Side-chain edits in a minibinder against a DUF933 domain-containing protein

The surface covered by the binder on its target, a DUF933 domain-containing protein, consisted of a largely hydrophobic helical face, bordered by charged residues and adjoining a β-strand. The 85-residue binder met it with both strands and helices. All structures and binding changes were computed, not measured in the laboratory.

Target sequence: MKLEEELKFLPEEEAEVFRREYNLFGDKRKEFFEKVLKLLNLIRFLTATQNEARSWTIKKGSTAYEAAGLIHSDIQKGFIKVEVIPFERYVEFGSLKKAREAGAVETHGKDYIVREGDVIHFLFRA

Starting binder sequence: QDSMTFVVFGLNIELTFDDEGNGSLFPRPINGSDSEEDRKEIRKNLKKLEKWIEKLLEDEDVPEDDKIALRILLYMVRRWFKKNQ

The two are predicted to dock like this:
């Protein structure tokens, strides 16, 4: 009912899209996000800290330096290097520490081109 | 809940869905400003995204599956404009 009240102010074609497509759940929500990223020429990378993991999106072809600035200007200003591992490999080890100990982590400078699914640890001078 | 953030047209955009499946769009300037000038910049740049979506929806070469995603995104953008007149 509340939804139908909102739909009456839309052109009929848009109202039909809203009824069928807008309320997304589960895998359809994920499919929508992935489609939006591809349409906008964006890729997704992750950062993981002791307390949390976060995902970020950035334009395909962006450098690690640019990605640092997306997260926080202090990380970009004090940029030293990045440690990188694909998400699939990260999950296998369970932590960046374990992945590093296994030699599975790549080290790169500011000009590294970020890839879809990278888990990135930024090292910077505070 | 499920969300995604991305940067486009000079905006940091967050898309979210709540537990009822309702989607919302939350734009912010890249530099993290807070003022009324920021809202004017948000409107300007979000209009660029809106026009980009509308252009693709008219493009015969864009697959129908892509157009479905574009219509959902367009709805979120227009809902923001309606709420932030």
């Amino acid at each position: 009912m509340k939804l139908e009240e909102e739909l009456k102010f839309l052109p009929e074609e848009e109202a039909e899209v809203f009824r069928r497509e807008y309320n997304l759940f589960g895998d359809k929500r994920k499919e929508f996000f992935e489609k939006v990223l591809k349409l906008l020429n964006l890729i997704r990378f992750l950062t993981a800290t002791q307390n949390e993991a976060r995902s970020w999106t950035i334009k395909k072809g962006s450098t690690a330096y640019e990605a640092a600035g997306l997260i926080h200007s202090d990380i970009q200003k004090g940029f030293i290097k990045v440690e990188v591992i694909p998400f699939e490999r990260y999950v296998e080890f369970g932590s960046l520490k374990k992945a590093r100990e296994a030699g599975a982590v790549e080290t790169h400078g500011k000009d590294y081109i970020v890839r879809e699914g990278d888990v990135i640890h930024f090292l910077f001078r505070a | 809940q499920d969300s995604m953030t991305f940067v486009v047209f000079g905006l940091n955009i967050e898309l979210t869905f709540d537990d009822e499946g309702n989607g919302s769009l939350f734009p912010r300037p890249i530099n993290g400003s807070d003022s009324e000038e920021d809202r004017k910049e948000i409107r300007k740049n979000l209009k660029k995204l809106e026009k980009w979506i509308e252009k693709l929806l008219e493009d015969e070469d864009v697959p129908e599956d892509d157009k479905i995603a574009l219509r959902i995104l367009l709805y979120m953008v227009r809902r923001w404009f309606k709420k932030n007149q």

Each mutant was made from, and compared with, the best design up to that point, called the template.

The I72L mutant showed essentially unchanged predicted binding. In the binder's second helix, I72 lay against target E21, L24 and F32. Leucine kept L24 and F32 and exchanged E21 for Y22, to which its backbone also hydrogen-bonded, while binder L73 gained contact with target V36. Either aliphatic shape apparently suited this patch, and the template kept isoleucine.

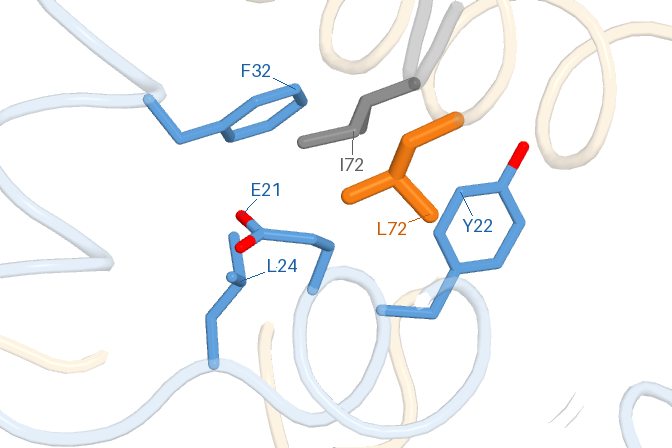
I72L beside target E21, Y22, L24 and F32, with the old side chain in gray, the new one in orange and target residues in blue. Here and below, any dashes link polar atoms that lie close in one sampled model; some don't hold up in repeat predictions, and the text doesn't count them.

For D2N, the prediction was no real change relative to the template. D2, in the binder's N-terminal loop, rested on target R29 and formed a salt bridge with it. Asparagine made a hydrogen bond to the same arginine, suggesting that a neutral polar partner could stand in for the charge. The edit was not kept.

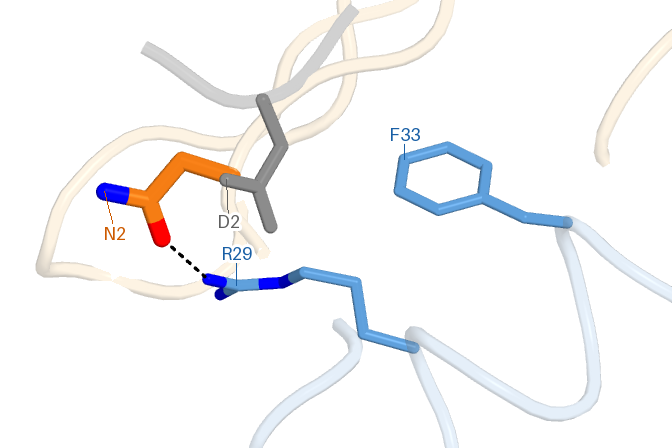
D2N with target R29 and F33.

E20Q and the template were about equivalent in modelled binding. Binder loop residue E20 only grazed target N23 and F25, and glutamine was similarly marginal near target M1 and N23. The charge seemed to have little to do at this rim, and the template stayed as it was.

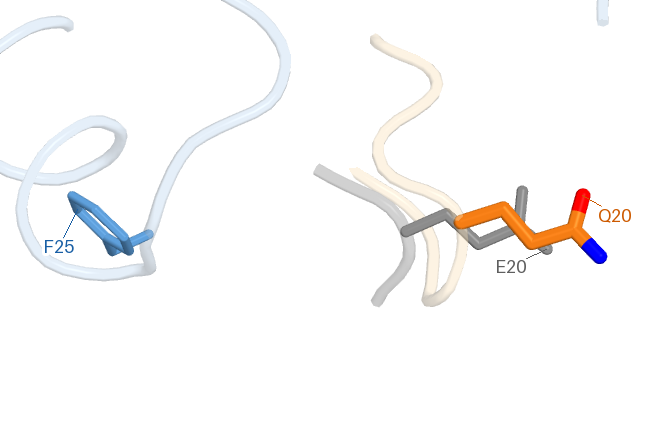
E20Q near target F25.

Introduced into the template, D18N produced no net change in predicted binding. D18, in the binder's second strand, made a backbone hydrogen bond to target R29, whereas asparagine only brushed that residue. Elsewhere, binder I72 gained contact with target F18. The hydrogen bond was perhaps dispensable, or its loss was offset, and the edit was set aside.

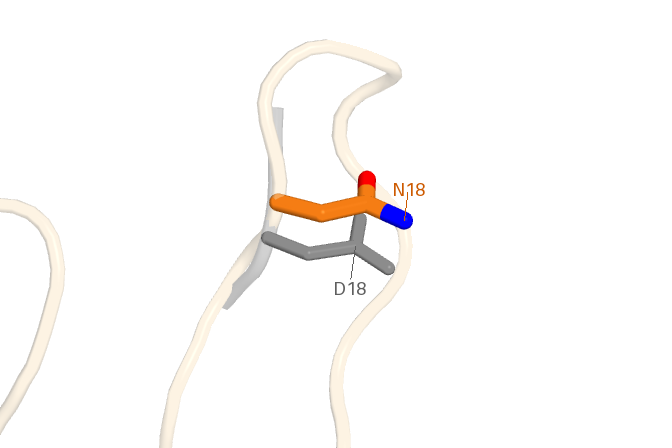
D18N, with no target residue close enough to be drawn.

The D66E mutant showed about the same computed binding as the template. In the binder's second helix, D66 formed a salt bridge with target K35 and touched L39. The longer glutamate kept L39 but paired with target K38, while binder D65 took over K35 and binder I72 reached target F18. These neighbouring lysines appeared to accept more than one arrangement of acids. D66 was retained.

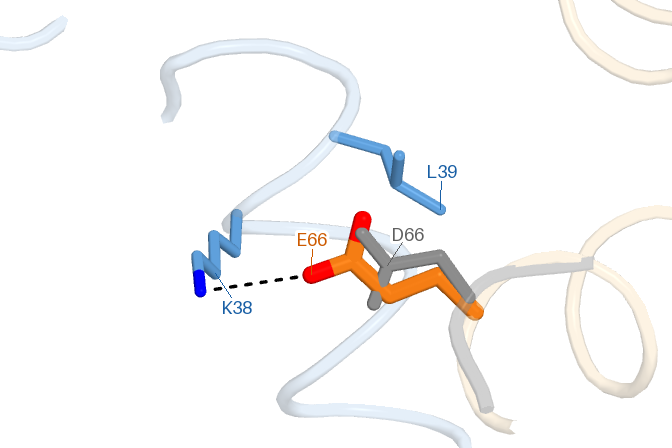
D66E with target K38 and L39, the old binder superimposed on the new pose.

For F17Q, predicted binding was greatly weakened. From the binder's second strand, F17 had nestled among target L24, R29, F32 and F33. The mutant could not be placed reliably on the target, so its contacts were unknown. A flexible polar amide was probably a poor replacement for an aromatic ring in this mostly hydrophobic site, and the edit was discarded.

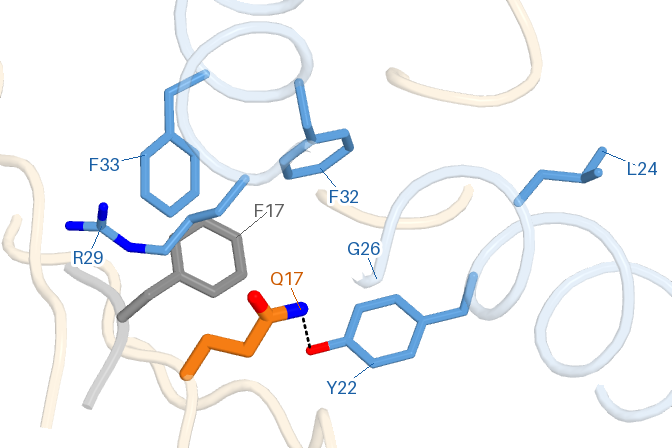
F17Q among target Y22, L24, G26, R29, F32 and F33.

Against the template, L15Y was predicted to bind far more weakly. L15 lay on the same binder strand and contacted target F32 and F33. Again, no dependable binding arrangement emerged. Tyrosine may have been too bulky for the space beside these rings, or may have buried its hydroxyl without a partner. Leucine stayed.

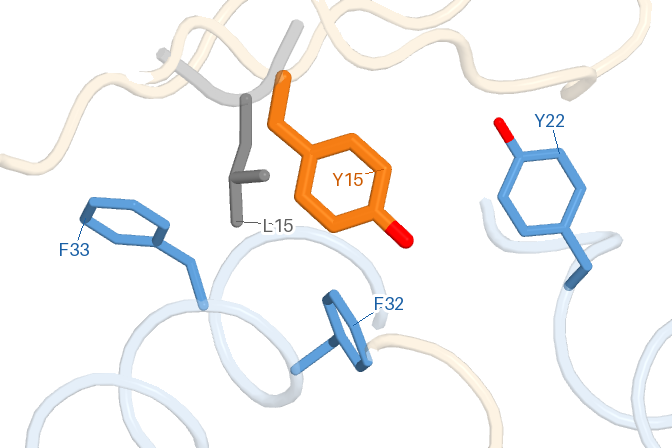
L15Y with target Y22, F32 and F33.

Introducing V7Q produced a gain in predicted binding. V7, in the binder's first strand, had scarcely reached target L42 and T57. Q7 hydrogen-bonded to the target strand at T57 through its backbone, and its side chain engaged both the backbone and the side chain of that threonine. Binder L49 also gained contact with target L40, while binder W52 drew away from target L39 and L40. The gain plausibly came from the amide, which can donate and accept hydrogen bonds as a valine side chain cannot. This mutant became the template.

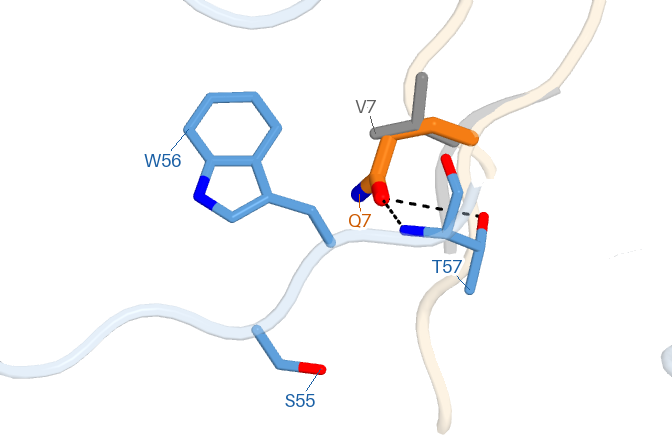
V7Q with target S55, W56 and T57, the old binder superimposed on the new pose.

The W52E mutant showed improved predicted binding. In the new template, W52 of the binder's first helix only skimmed target L39 and L40, and glutamate likewise had only a glancing contact with L40. The change seen elsewhere was that binder L15 settled against target F33, as in the starting design. A polar residue may have suited this peripheral position better than a large, little-used ring, but the contacts did not clearly explain the gain. The template now carried V7Q+W52E.

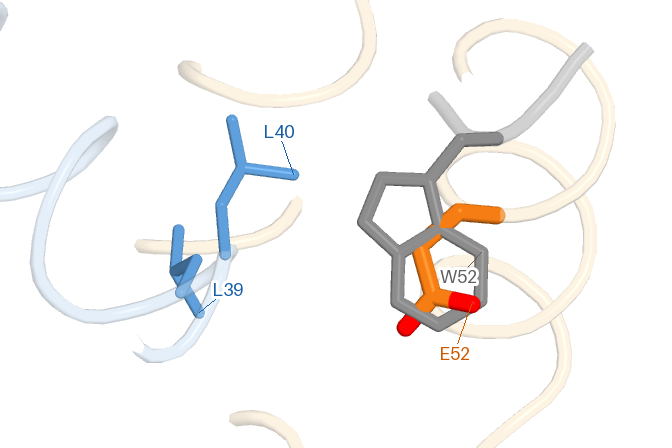
W52E near target L39 and L40.

For the reversion Q7V, the prediction was much weaker binding than the template. Binder Q7 had by now added contacts with target W56 and L70 to its hydrogen bonds at T57. Valine kept the backbone bond to T57 and the contact with L70, but lost W56 and the side-chain hydrogen bonds. The salt bridge from binder D66 to target K35 also disappeared. This supported the inference that the glutamine side chain mattered beyond backbone contact with the strand, and Q7 was kept.

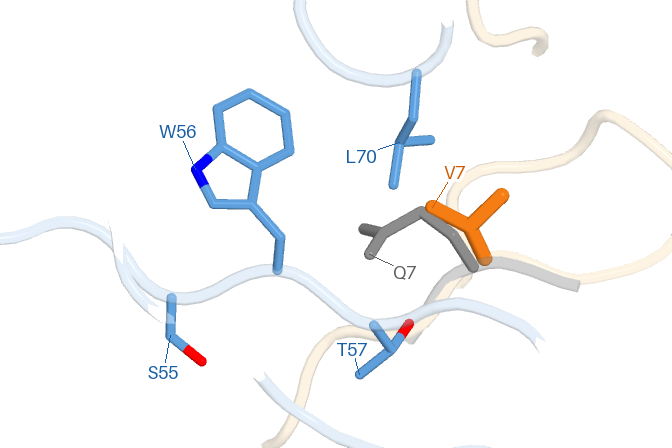
Q7V with target S55, W56, T57 and L70.

F6R was far weaker than the template in modelled binding. F6, in the binder's first strand, had occupied a site formed by target V36, L37, L40, L42 and T57, where helix met strands. The mutant had no reliable placement. Arginine would presumably have buried a charge among mostly aliphatic side chains, at a high cost in lost hydration. The edit was dropped.

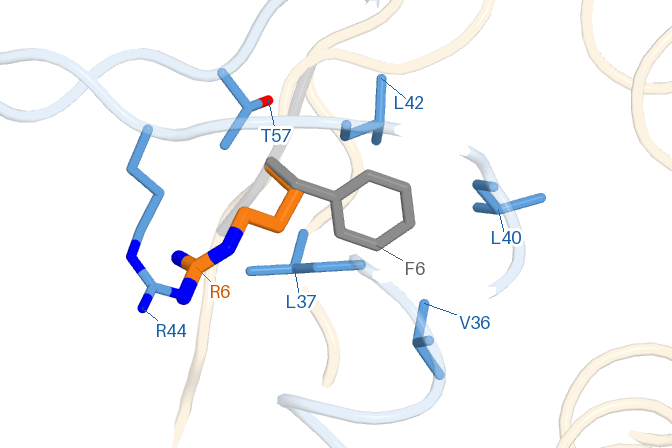
F6R with target V36, L37, L40, L42, R44 and T57, the mutant superimposed on the earlier design's pose.

Placed in the template, M4I produced a loss in predicted binding. M4, also in the binder's first strand, had stretched across target F33, V36 and L37. Isoleucine kept F33 and touched target R29 but no longer reached V36 or L37, and binder Y75 parted from target F18. Since both residues are hydrophobic, the reach and flexibility of unbranched methionine probably made the difference. M4 remained.

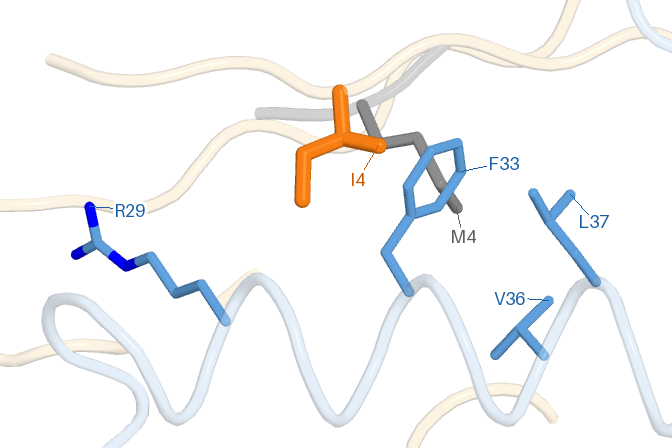
M4I with target R29, F33, V36 and L37.

The G23P mutant showed little change in computed binding. G23, in the binder's third strand, made a backbone hydrogen bond to target Y22. Proline, which lacks a backbone amide hydrogen, made no persistent contact with the target. That bond therefore seemed to contribute little, and with nothing gained the template kept glycine.

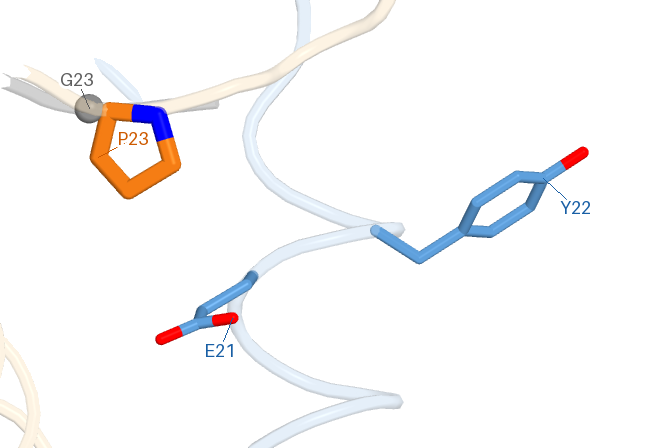
G23P near target E21 and Y22.

For L73E, binding was predicted to be weakened. Both leucine and glutamate at this position in the binder's second helix touched target V36, but the mutant lost the contact between binder L15 and target F33. A carboxylate beside a nonpolar valine was probably unfavorable and may have disturbed the neighbouring hydrophobic cluster. The edit was not carried forward.

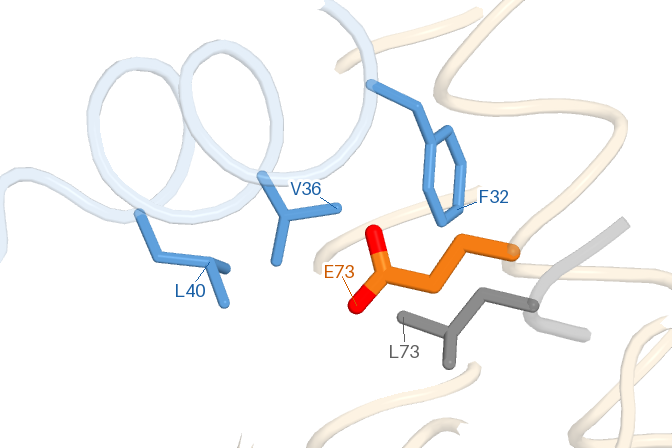
L73E with target F32, V36 and L40.

Compared with the template, R79F was expected to bind more weakly. R79, late in the binder's second helix, made only a slight approach to target M1, and phenylalanine found no lasting partner. Elsewhere, binder R28 came close to target R54, a possibly repulsive pairing of positive charges. That repulsion or an exposed aromatic ring may have contributed, although the local contacts offered little explanation. Arginine was retained.

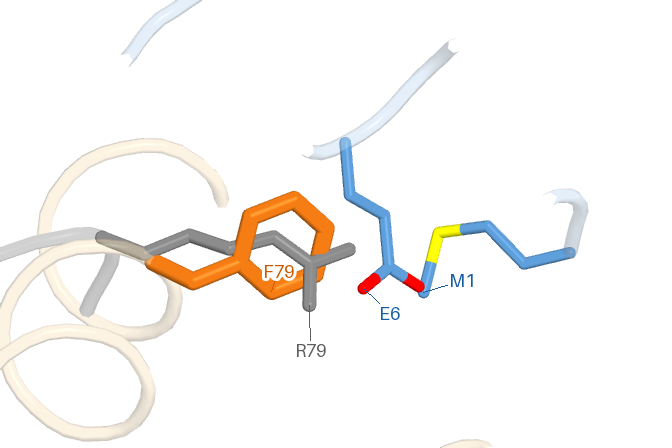
R79F near target M1 and E6.

Introduced into the template, L56F produced a loss in modelled binding. L56, in the binder's first helix, sat at the fringe of target L39 and L40. Phenylalanine made fuller contact with L39, and binder I72 gained contact with target L24. These added contacts did not account for the loss; the larger ring may have strained the fit of the binder's helices. The template was left unchanged.

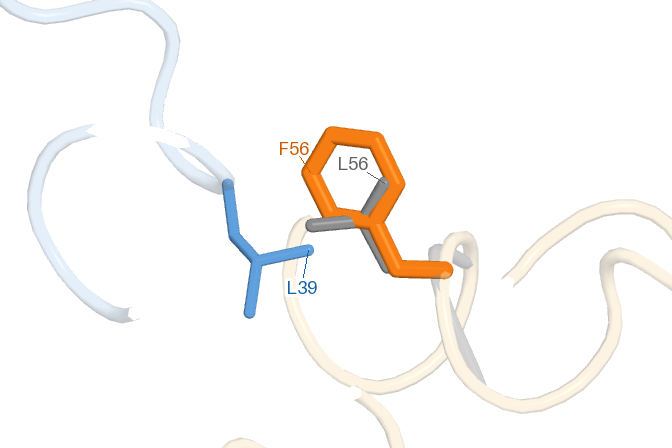
L56F with target L39, the old binder superimposed on the new pose.

The best design overall was V7Q+W52E. It was predicted to bind far better than the starting design, and its interface was modelled with confidence.

Final binder sequence: QDSMTFQVFGLNIELTFDDEGNGSLFPRPINGSDSEEDRKEIRKNLKKLEKEIEKLLEDEDVPEDDKIALRILLYMVRRWFKKNQ

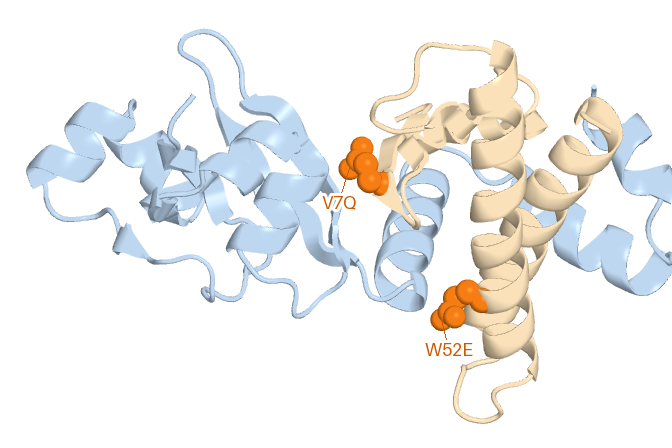
The whole final complex, with the target in pale blue, the binder in pale orange and the side chains changed by V7Q+W52E as orange spheres.

Taken together, the predictions favored a binder that covered the hydrophobic face formed by target F32, F33, V36, L37 and L40 with closely fitting nonpolar side chains. On the binder, this meant aromatic rings at F6 and F17, leucines at L15 and L73, and a long, flexible methionine at M4, with isoleucine or leucine serving at position 72. Beside this core, they favored glutamine at binder position 7 to hydrogen-bond with target T57 and, with that glutamine present, glutamate over tryptophan at peripheral position 52. Conservative polar edits at binder positions 2, 18, 20 and 66, and proline at 23, made little difference. The predictions most strongly disfavored a charged or polar replacement for F6 or F17, tyrosine at position 15 and a return to valine at 7. They also argued against β-branching at binder position 4, an acid at 73 and added phenylalanines at edge positions 56 and 79.